The target is the ribosomal silencing factor RsfS from Calorimonas adulescens.

Target sequence: MVDNPLEIAQCIADVMEDKKAEDIVILEIKDLTVIADYFVICTGKNATHVSSICDSIQEKMEENGIKVGHIEGLRSNNWILMDYGSVVAHIFSPADRGFYNLDRIWADAKRLSYK

Starting minibinder sequence: GPLTARERRRAAIKAEFRRLSRKWKKVDVPEADEAAREIERALEANSTIGAFLALGELIEVTDRNQ

Backbone model:
């Protein structure tokens, strides 16, 4: 479980879907860099929803025996980063998803299908 | 004592930035220089979010100009 980054990424994405996050994407970046294997990215409707998605991911991952390494947010929960080592979750508000366009910036990343 | 997860992440970003140095310096475009400076600023600010943004920009600009 700890040694399977794809399963971790998929579990995070499943929580995002259960919490009705939008624009859920898994980016495989392991061929571009050695700092992580996957980014899992979604959009919440507002800051409260972004925070709720973050809390739900943390809860589910702890049920699986996996603690987040650290959590970092831009002011007011506009972009929350959850660092799970080989997998990093990114939860954006709508404005920040479009403005920073993280999935365009990592455009050479392989996009894995998610439901 | 052992490194915290935040310290390990910071160290990994610094190592990756050093690993990429030949590539982004070789393409010699202003966008690569700016992304490199943003990585340095994000590391000084202890901002993982800022570092991932700038690193992605650096990799993309470098690949686009090869």
């Amino acid at each position: 479980m700890v040694d399977n980054p794809l399963e971790i990424a998929q579990c995070i994405a499943d929580v995002m879907e259960d919490k009705k996050a939008e624009d859920i994407v898994i980016l495989e970046i392991k061929d571009l860099t050695v700092i992580a294997d996957y980014f899992v990215i979604c959009t919440g409707k507002n800051a409260t929803h972004v925070s709720s998605i973050c809390d739900s991911i943390q809860e589910k991952m702890e049920e699986n025996g996996i603690k987040v390494g650290h959590i970092e947010g831009l002011r007011s929960n506009n972009w929350i980063l959850m660092d799970y080592g080989s997998v990093v979750a990114h939860i954006f508000s709508p404005a920040d998803r479009g403005f920073y366009n993280l999935d365009r910036i990592w455009a050479d990343a392989k996009r894995l299908s998610y439901k | 004592g052992p490194l915290t997860a935040r310290e390990r992440r910071r160290a990994a970003i610094k190592a990756e930035f050093r690993r990429l140095s030949r590539k982004w310096k070789k393409v010699d475009v202003p966008e690569a220089d700016e992304a490199a400076r943003e990585i340095e600023r994000a590391l000084e600010a202890n901002s993982t979010i800022g570092a991932f943004l700038a690193l992605g920009e650096l990799i993309e600009v470098t690949d686009r100009n090869q």

All structures and mutational effects described here come from computation, and none has been measured experimentally.

## Variant 1: T48I and G56W

The starting design is the template, and both mutations lie in its helix 3. T48 rests against target H70 and L81 and hydrogen-bonds to target E72, while G56 only grazes target I105 and W106.

The pair is predicted to be harmless but brings no gain, so the template stays. The tryptophan reaches target F39, W79, H90, L102 and I105. However, the isoleucine gives up the threonine's side-chain hydrogen bond, and binder F52 loses contact with target F39 and V88. Gains and losses may cancel.

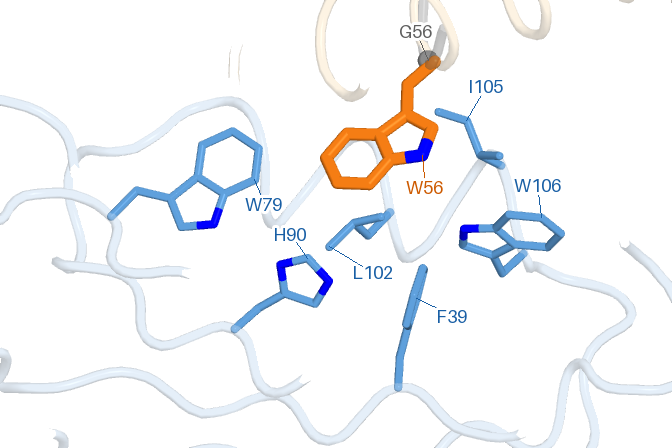
G56W, with the old binder overlaid on the new pose, the old residue gray, the new orange, and target F39, W79, H90, L102, I105 and W106 blue. The close-ups each come from a single predicted structure, whose polar contacts are dashed; some don't hold up in repeat predictions, and the text doesn't count them.

## Variant 2: R6A and L55P

Binder R6, in helix 1, forms a salt bridge with target E72, and binder L55, in helix 3, leans on target I35.

Predicted affinity falls sharply, and the mutations are discarded. The binder can no longer be placed reliably. Proline probably distorts helix 3, and alanine cannot form the salt bridge, so either could be responsible.

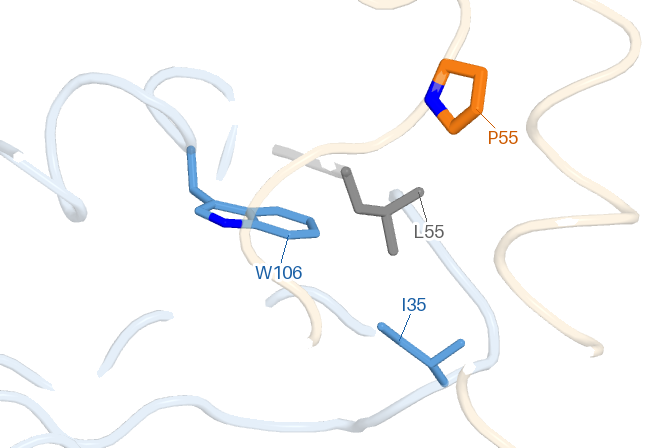
L55P, overlaid on the template's pose, beside target I35 and W106.

## Variant 3: E16R and I49L

In binder helix 1, E16 hydrogen-bonds to target T33 and touches target I35. Early in helix 3, I49 contacts target E72, L74, W79 and L81, and its backbone hydrogen-bonds to that glutamate.

This variant scores far below the template. No dependable complex emerges to show why, though the charge reversal or the altered branching at position 49 may spoil the fit.

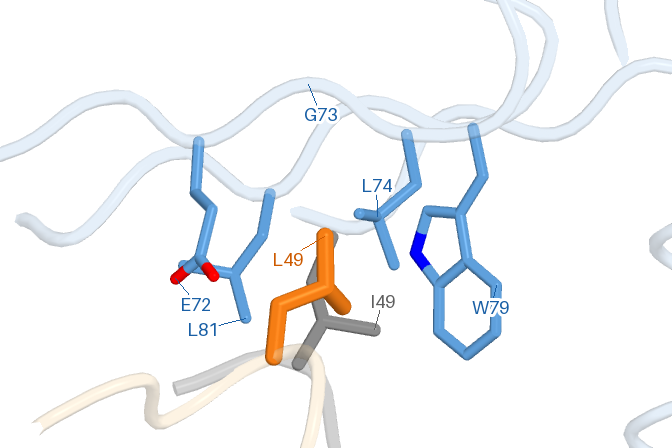
I49L among target E72, L74, W79 and L81.

## Variant 4: A5P and E60D

Binder A5, near the start of helix 1, lies against target G69. Binder E60, in helix 3, just brushes target I105.

Predicted affinity is essentially unchanged, and the template is retained. The proline preserves the contact with target G69, while the aspartate finds no consistent partner. Proline is often tolerated in a helix's first turn, which may apply here.

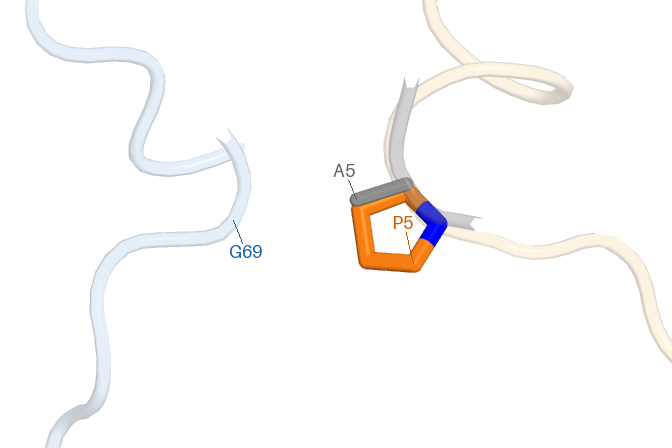
A5P next to target G69.

## Variant 5: E16D and I49V

Each mutation removes one carbon from a binder side chain: E16, facing target T33 and I35, and I49, facing target E72, L74, W79 and L81.

The combination is predicted to destabilize the complex and is dropped. The aspartate still hydrogen-bonds to target T33, but its packing shifts toward target V34, and the valine no longer reaches target L74. Either change could account for the cost.

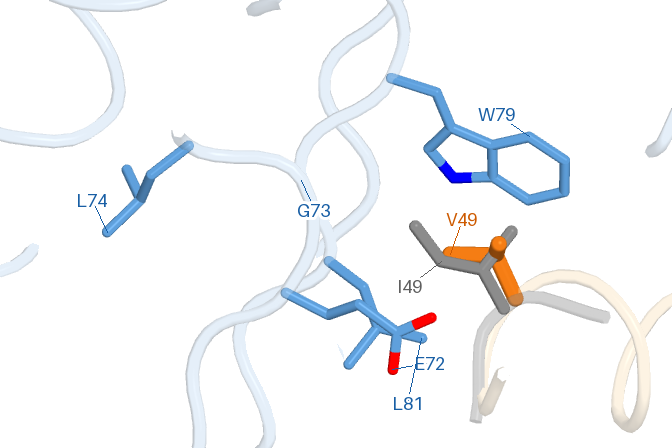
I49V with target E72, L74, W79 and L81.

## Variant 6: E16S and I49Y

A small serine replaces binder E16, the partner of target T33, and a bulky tyrosine replaces binder I49 beside target L74, W79 and L81.

The pair is predicted to be very harmful and yields no credible binding geometry. The ring may crowd the target, and serine may be too short to bond as glutamate does.

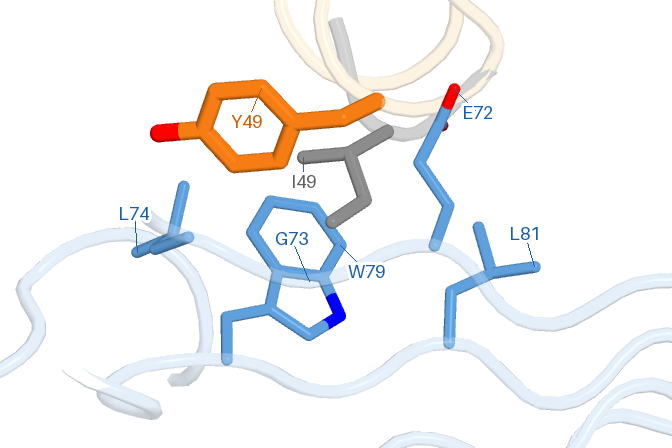
I49Y and the surrounding target E72, L74, W79 and L81.

## Variant 7: R9V and D63R

Binder R9, in helix 1, forms a salt bridge with target D83 and hydrogen-bonds to the backbone of target I35 and G85. Binder D63, late in helix 3, sits near another negative charge, target D108.

Predicted affinity drops steeply, and the binder's position becomes uncertain. Valine can reproduce none of the arginine's polar interactions, making R9V the likelier cause, although a double mutation cannot establish this.

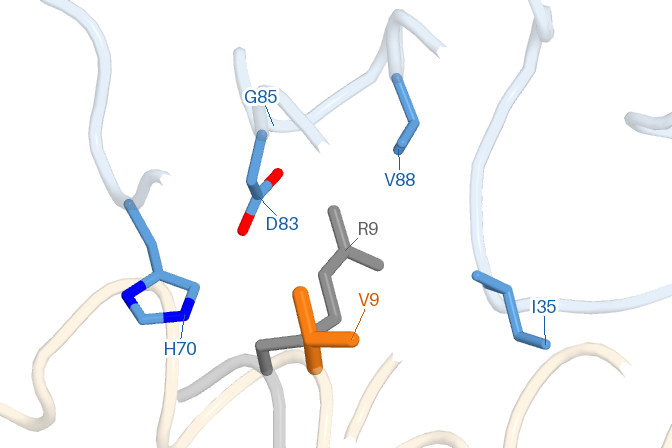
R9V near target I35, D83 and G85.

## Variant 8: R9M

Binder R9 now changes alone, placing a long but uncharged side chain opposite target D83 and the backbone of target I35 and G85.

The variant scores far below the template, with no well-defined complex. Length and flexibility are apparently insufficient without arginine's charge and hydrogen-bond donors.

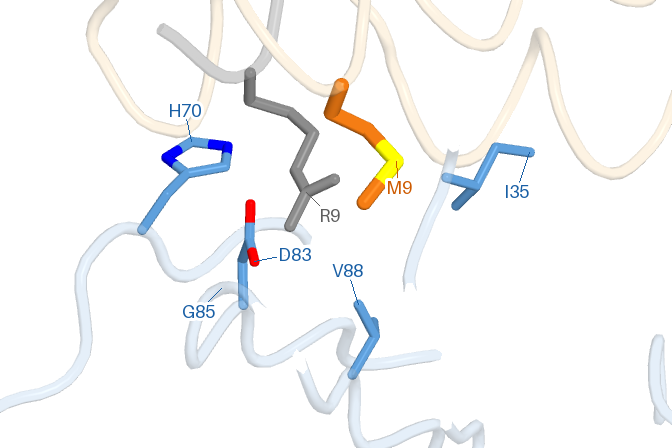
R9M with target I35, H70, D83, G85 and V88.

## Variant 9: L55D and E57P

Both positions lie in binder helix 3, where L55 contacts target I35 and E57 contacts target I105.

The mutations are predicted to destabilize the complex severely, leaving no trustworthy arrangement to inspect. Burying a charge against isoleucine is generally costly, and a mid-helix proline interrupts backbone hydrogen bonding. Both effects may contribute.

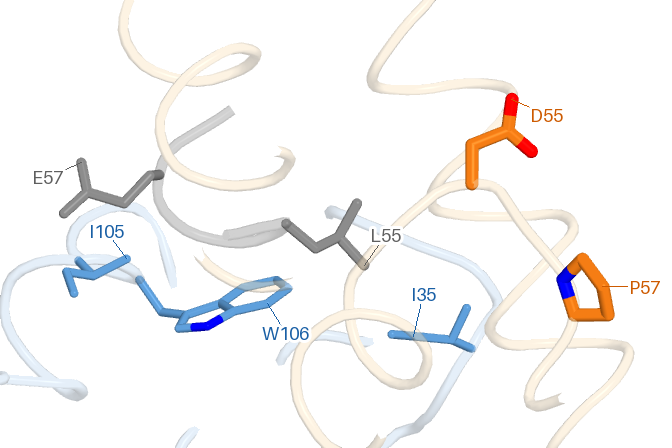
L55D and E57P, overlaid on the template's pose, with target I35, I105 and W106.

## Variant 10: T48M and G56F

Methionine replaces binder T48, which engages target H70, E72 and L81. Phenylalanine replaces binder G56, which scarcely meets target I105 and W106.

The variant scores about level with the template and is not adopted. The ring contacts target F39, W79, L102 and I105, but position 48 loses its side-chain hydrogen bond and binder F52 loses target V88. As in variant 1, new packing may merely offset what is surrendered.

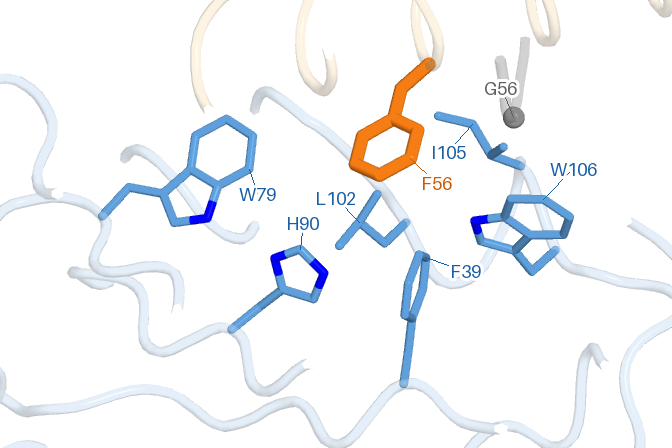
G56F among target F39, W79, L102 and I105.

## Variant 11: R9T

A short polar residue replaces binder R9, the link to target D83 and the nearby target backbone.

The mutation is predicted to be highly harmful, and the binder has no reliable placement. With valine, methionine and threonine all faring poorly, this site appears to need arginine's combination of reach, charge and hydrogen bonding.

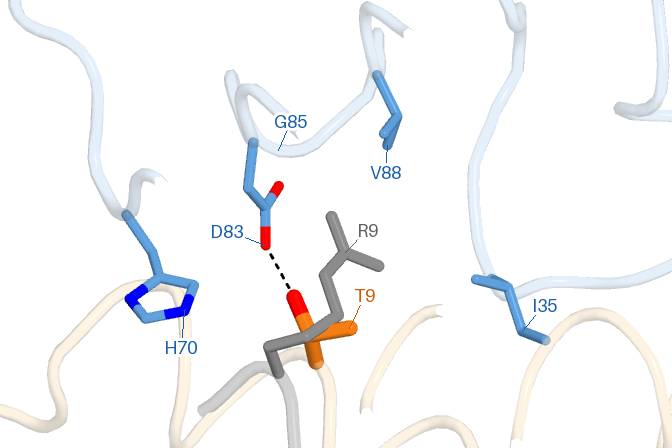
R9T opposite target I35, D83 and G85.

## Variant 12: I49A

This mutation trims binder I49 to a methyl group, removing most of the side chain that meets target E72, L74, W79 and L81.

Predicted affinity rises greatly, and the variant becomes the template. The alanine packs only against target W79, so added contacts cannot explain the gain. A smaller residue may let helix 3 settle more comfortably. That would fit the leucine and tyrosine results, and valine may still be too broad, but all three came with a mutation of binder E16.

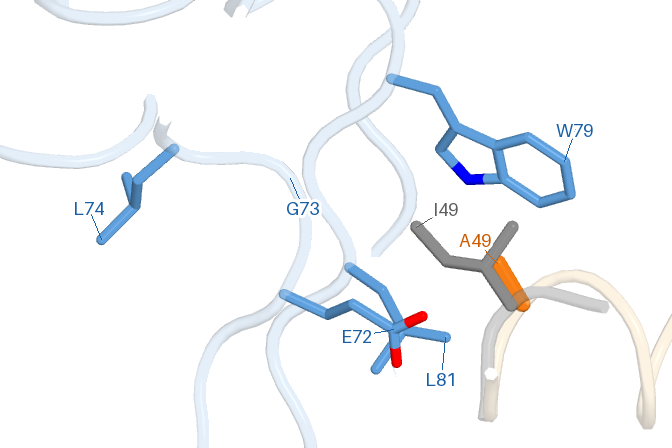
I49A beside target E72, L74, W79 and L81.

## Variant 13: L53V and D63R

In the new template, L53 of helix 3 contacts target W79, Y100, L102 and I105, while binder D63 remains close to target D108.

The pair is predicted to stabilize the complex, and both mutations join I49A in the template. The valine retains target W79 and I105, the arginine forms a salt bridge with target D108, and binder R6 gains a hydrogen bond to target H70. Turning repulsion into attraction is a plausible explanation, though its effect cannot be separated from the valine's.

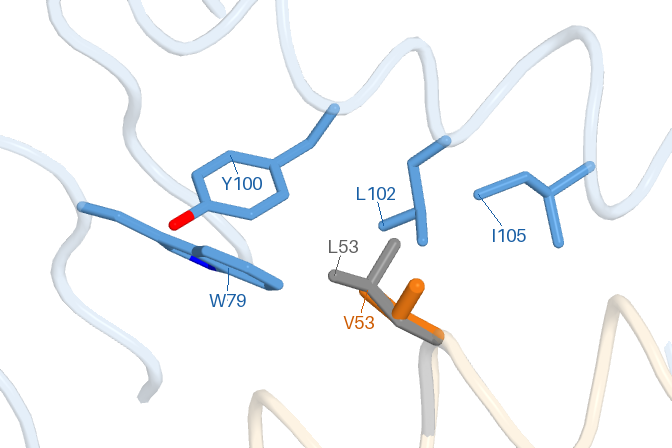
L53V with target W79, Y100, L102 and I105.

## Variant 14: R6S

Binder R6 at this stage lies against target H70, hydrogen-bonds to it, and pairs with target E72.

The serine variant scores below the template and is set aside. It still touches target H70 but loses both polar interactions, for which a new hydrogen bond from binder S47 to target E72 apparently does not compensate.

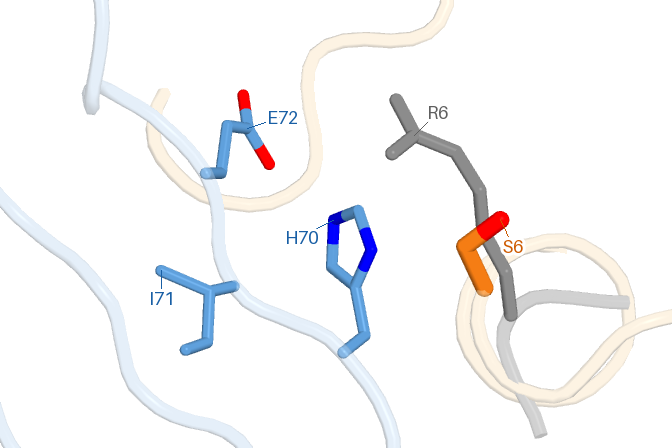
R6S near target H70, I71 and E72.

## Variant 15: A5V and E16D

In binder helix 1, A5 is enlarged where it meets target G69, and E16 is shortened where it meets target T33 and I35.

Predicted affinity falls by a large margin. Both residues keep their partners, and the aspartate adds target V34, although binder V53 loses target I105. These small differences do not explain so large a loss. E16D also appears in variant 5, which makes it a suspect, but neither variant isolates it.

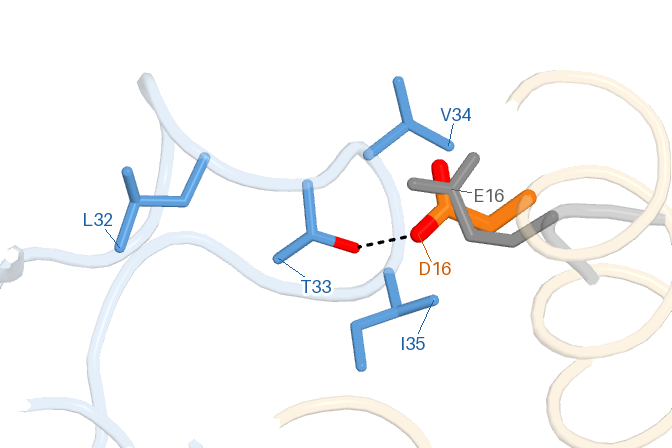
E16D alongside target L32, T33, V34 and I35.

## Variant 16: E57L and E60Q

Two glutamates in binder helix 3 become neutral. E57 lies against target I105, and E60 makes only glancing contact with target I105 and D108.

The pair is predicted to be helpful and enters the template. The leucine keeps the contact with target I105, and the glutamine hydrogen-bonds to the backbone of target R104 and I105. Both may contribute, since leucine suits a nonpolar neighbor and an amide can donate hydrogen bonds that a carboxylate cannot.

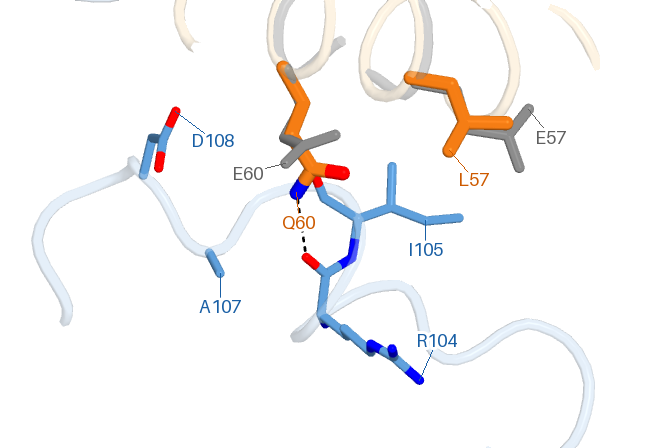
E57L and E60Q with target R104, I105, A107 and D108.

## Variant 17: E16N

A shorter, neutral amide replaces binder E16, which both hydrogen-bonds to and rests against target T33, beside target I35.

The mutation is predicted to be harmful and is not kept. The hydrogen bond and the contact with target I35 survive, but packing against target T33 disappears. Glutamate's length, and perhaps its charge, seems to matter beyond the hydrogen bond itself.

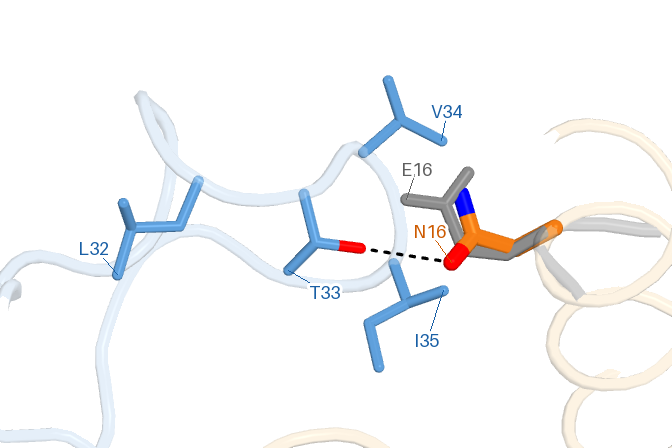
E16N facing target L32, T33, V34 and I35.

## Variant 18: E16K and R63T

Lysine reverses the charge of binder E16 beside target T33 and I35. Threonine replaces binder R63, which now touches target L32 as well as pairing with target D108.

The variant scores far below the template. The lysine contacts only target I35, and the threonine barely reaches target D108. Losing both the hydrogen bond and the salt bridge is the likely cause. Helix 1 also seems to shift, as binder A5 and R6 lose packing while binder F17 and L20 meet target I35.

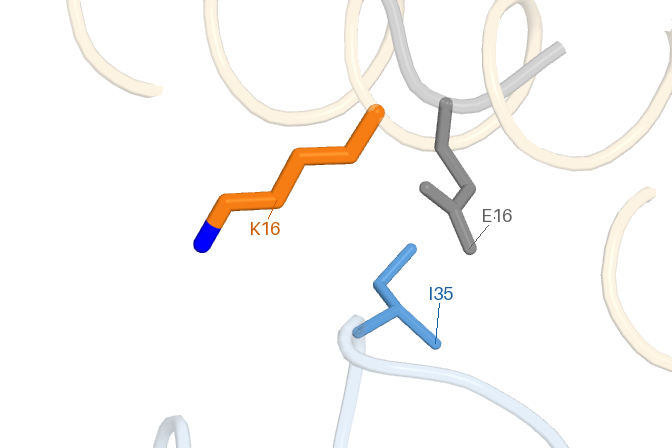
E16K beside target I35, with the old binder overlaid on the new pose.

## What the target favors

The best design carries I49A, L53V, E57L, E60Q and D63R. It scores far above the starting design, and its interface is predicted with confidence.

Final sequence: GPLTARERRRAAIKAEFRRLSRKWKKVDVPEADEAAREIERALEANSTAGAFVALGLLIQVTRRNQ

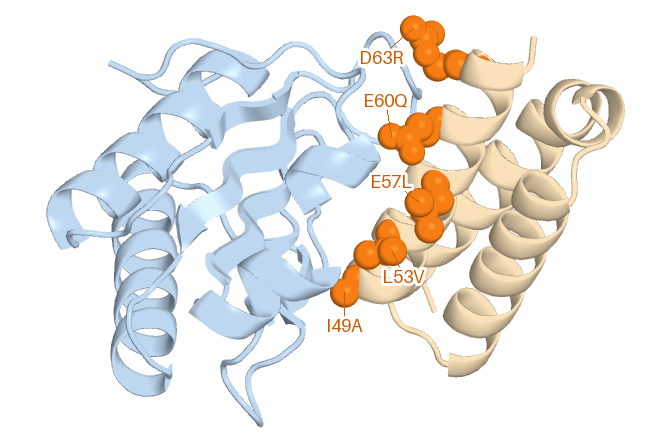
The final complex, with the target pale blue, the binder pale orange, and side chains that differ from the start as orange spheres.

The predictions favor long, charged side chains on binder helix 1. R9 has the strongest support, joining target D83 to the backbone of target I35 and G85. Binder R6 pairs with target E72, and binder E16 reaches target T33. Every variant that replaces one of these three scores below its template.

On binder helix 3, they favor a nonpolar center with polar ends. F52 lies against target I35, F39, L81 and V88, while binder L55 and I59 cover target W106, although none of the three is tested alone. At one end, binder T48 hydrogen-bonds to target H70 and E72, and position 49 does best with a small alanine. Valine at 53 and leucine at 57 extend the nonpolar face, while glutamine at 60 engages the target backbone and arginine at 63 complements target D108. These four are supported only as paired mutations.

The predictions argue against shortening or neutralizing the charged anchors of helix 1 and, less directly, against bulk at position 49, a charge at 55, an acid facing target D108, or proline within helix 3. Aromatic residues at 56 bring no net predicted benefit when binder T48 is also replaced, so additional contacts alone are a poor guide on this target.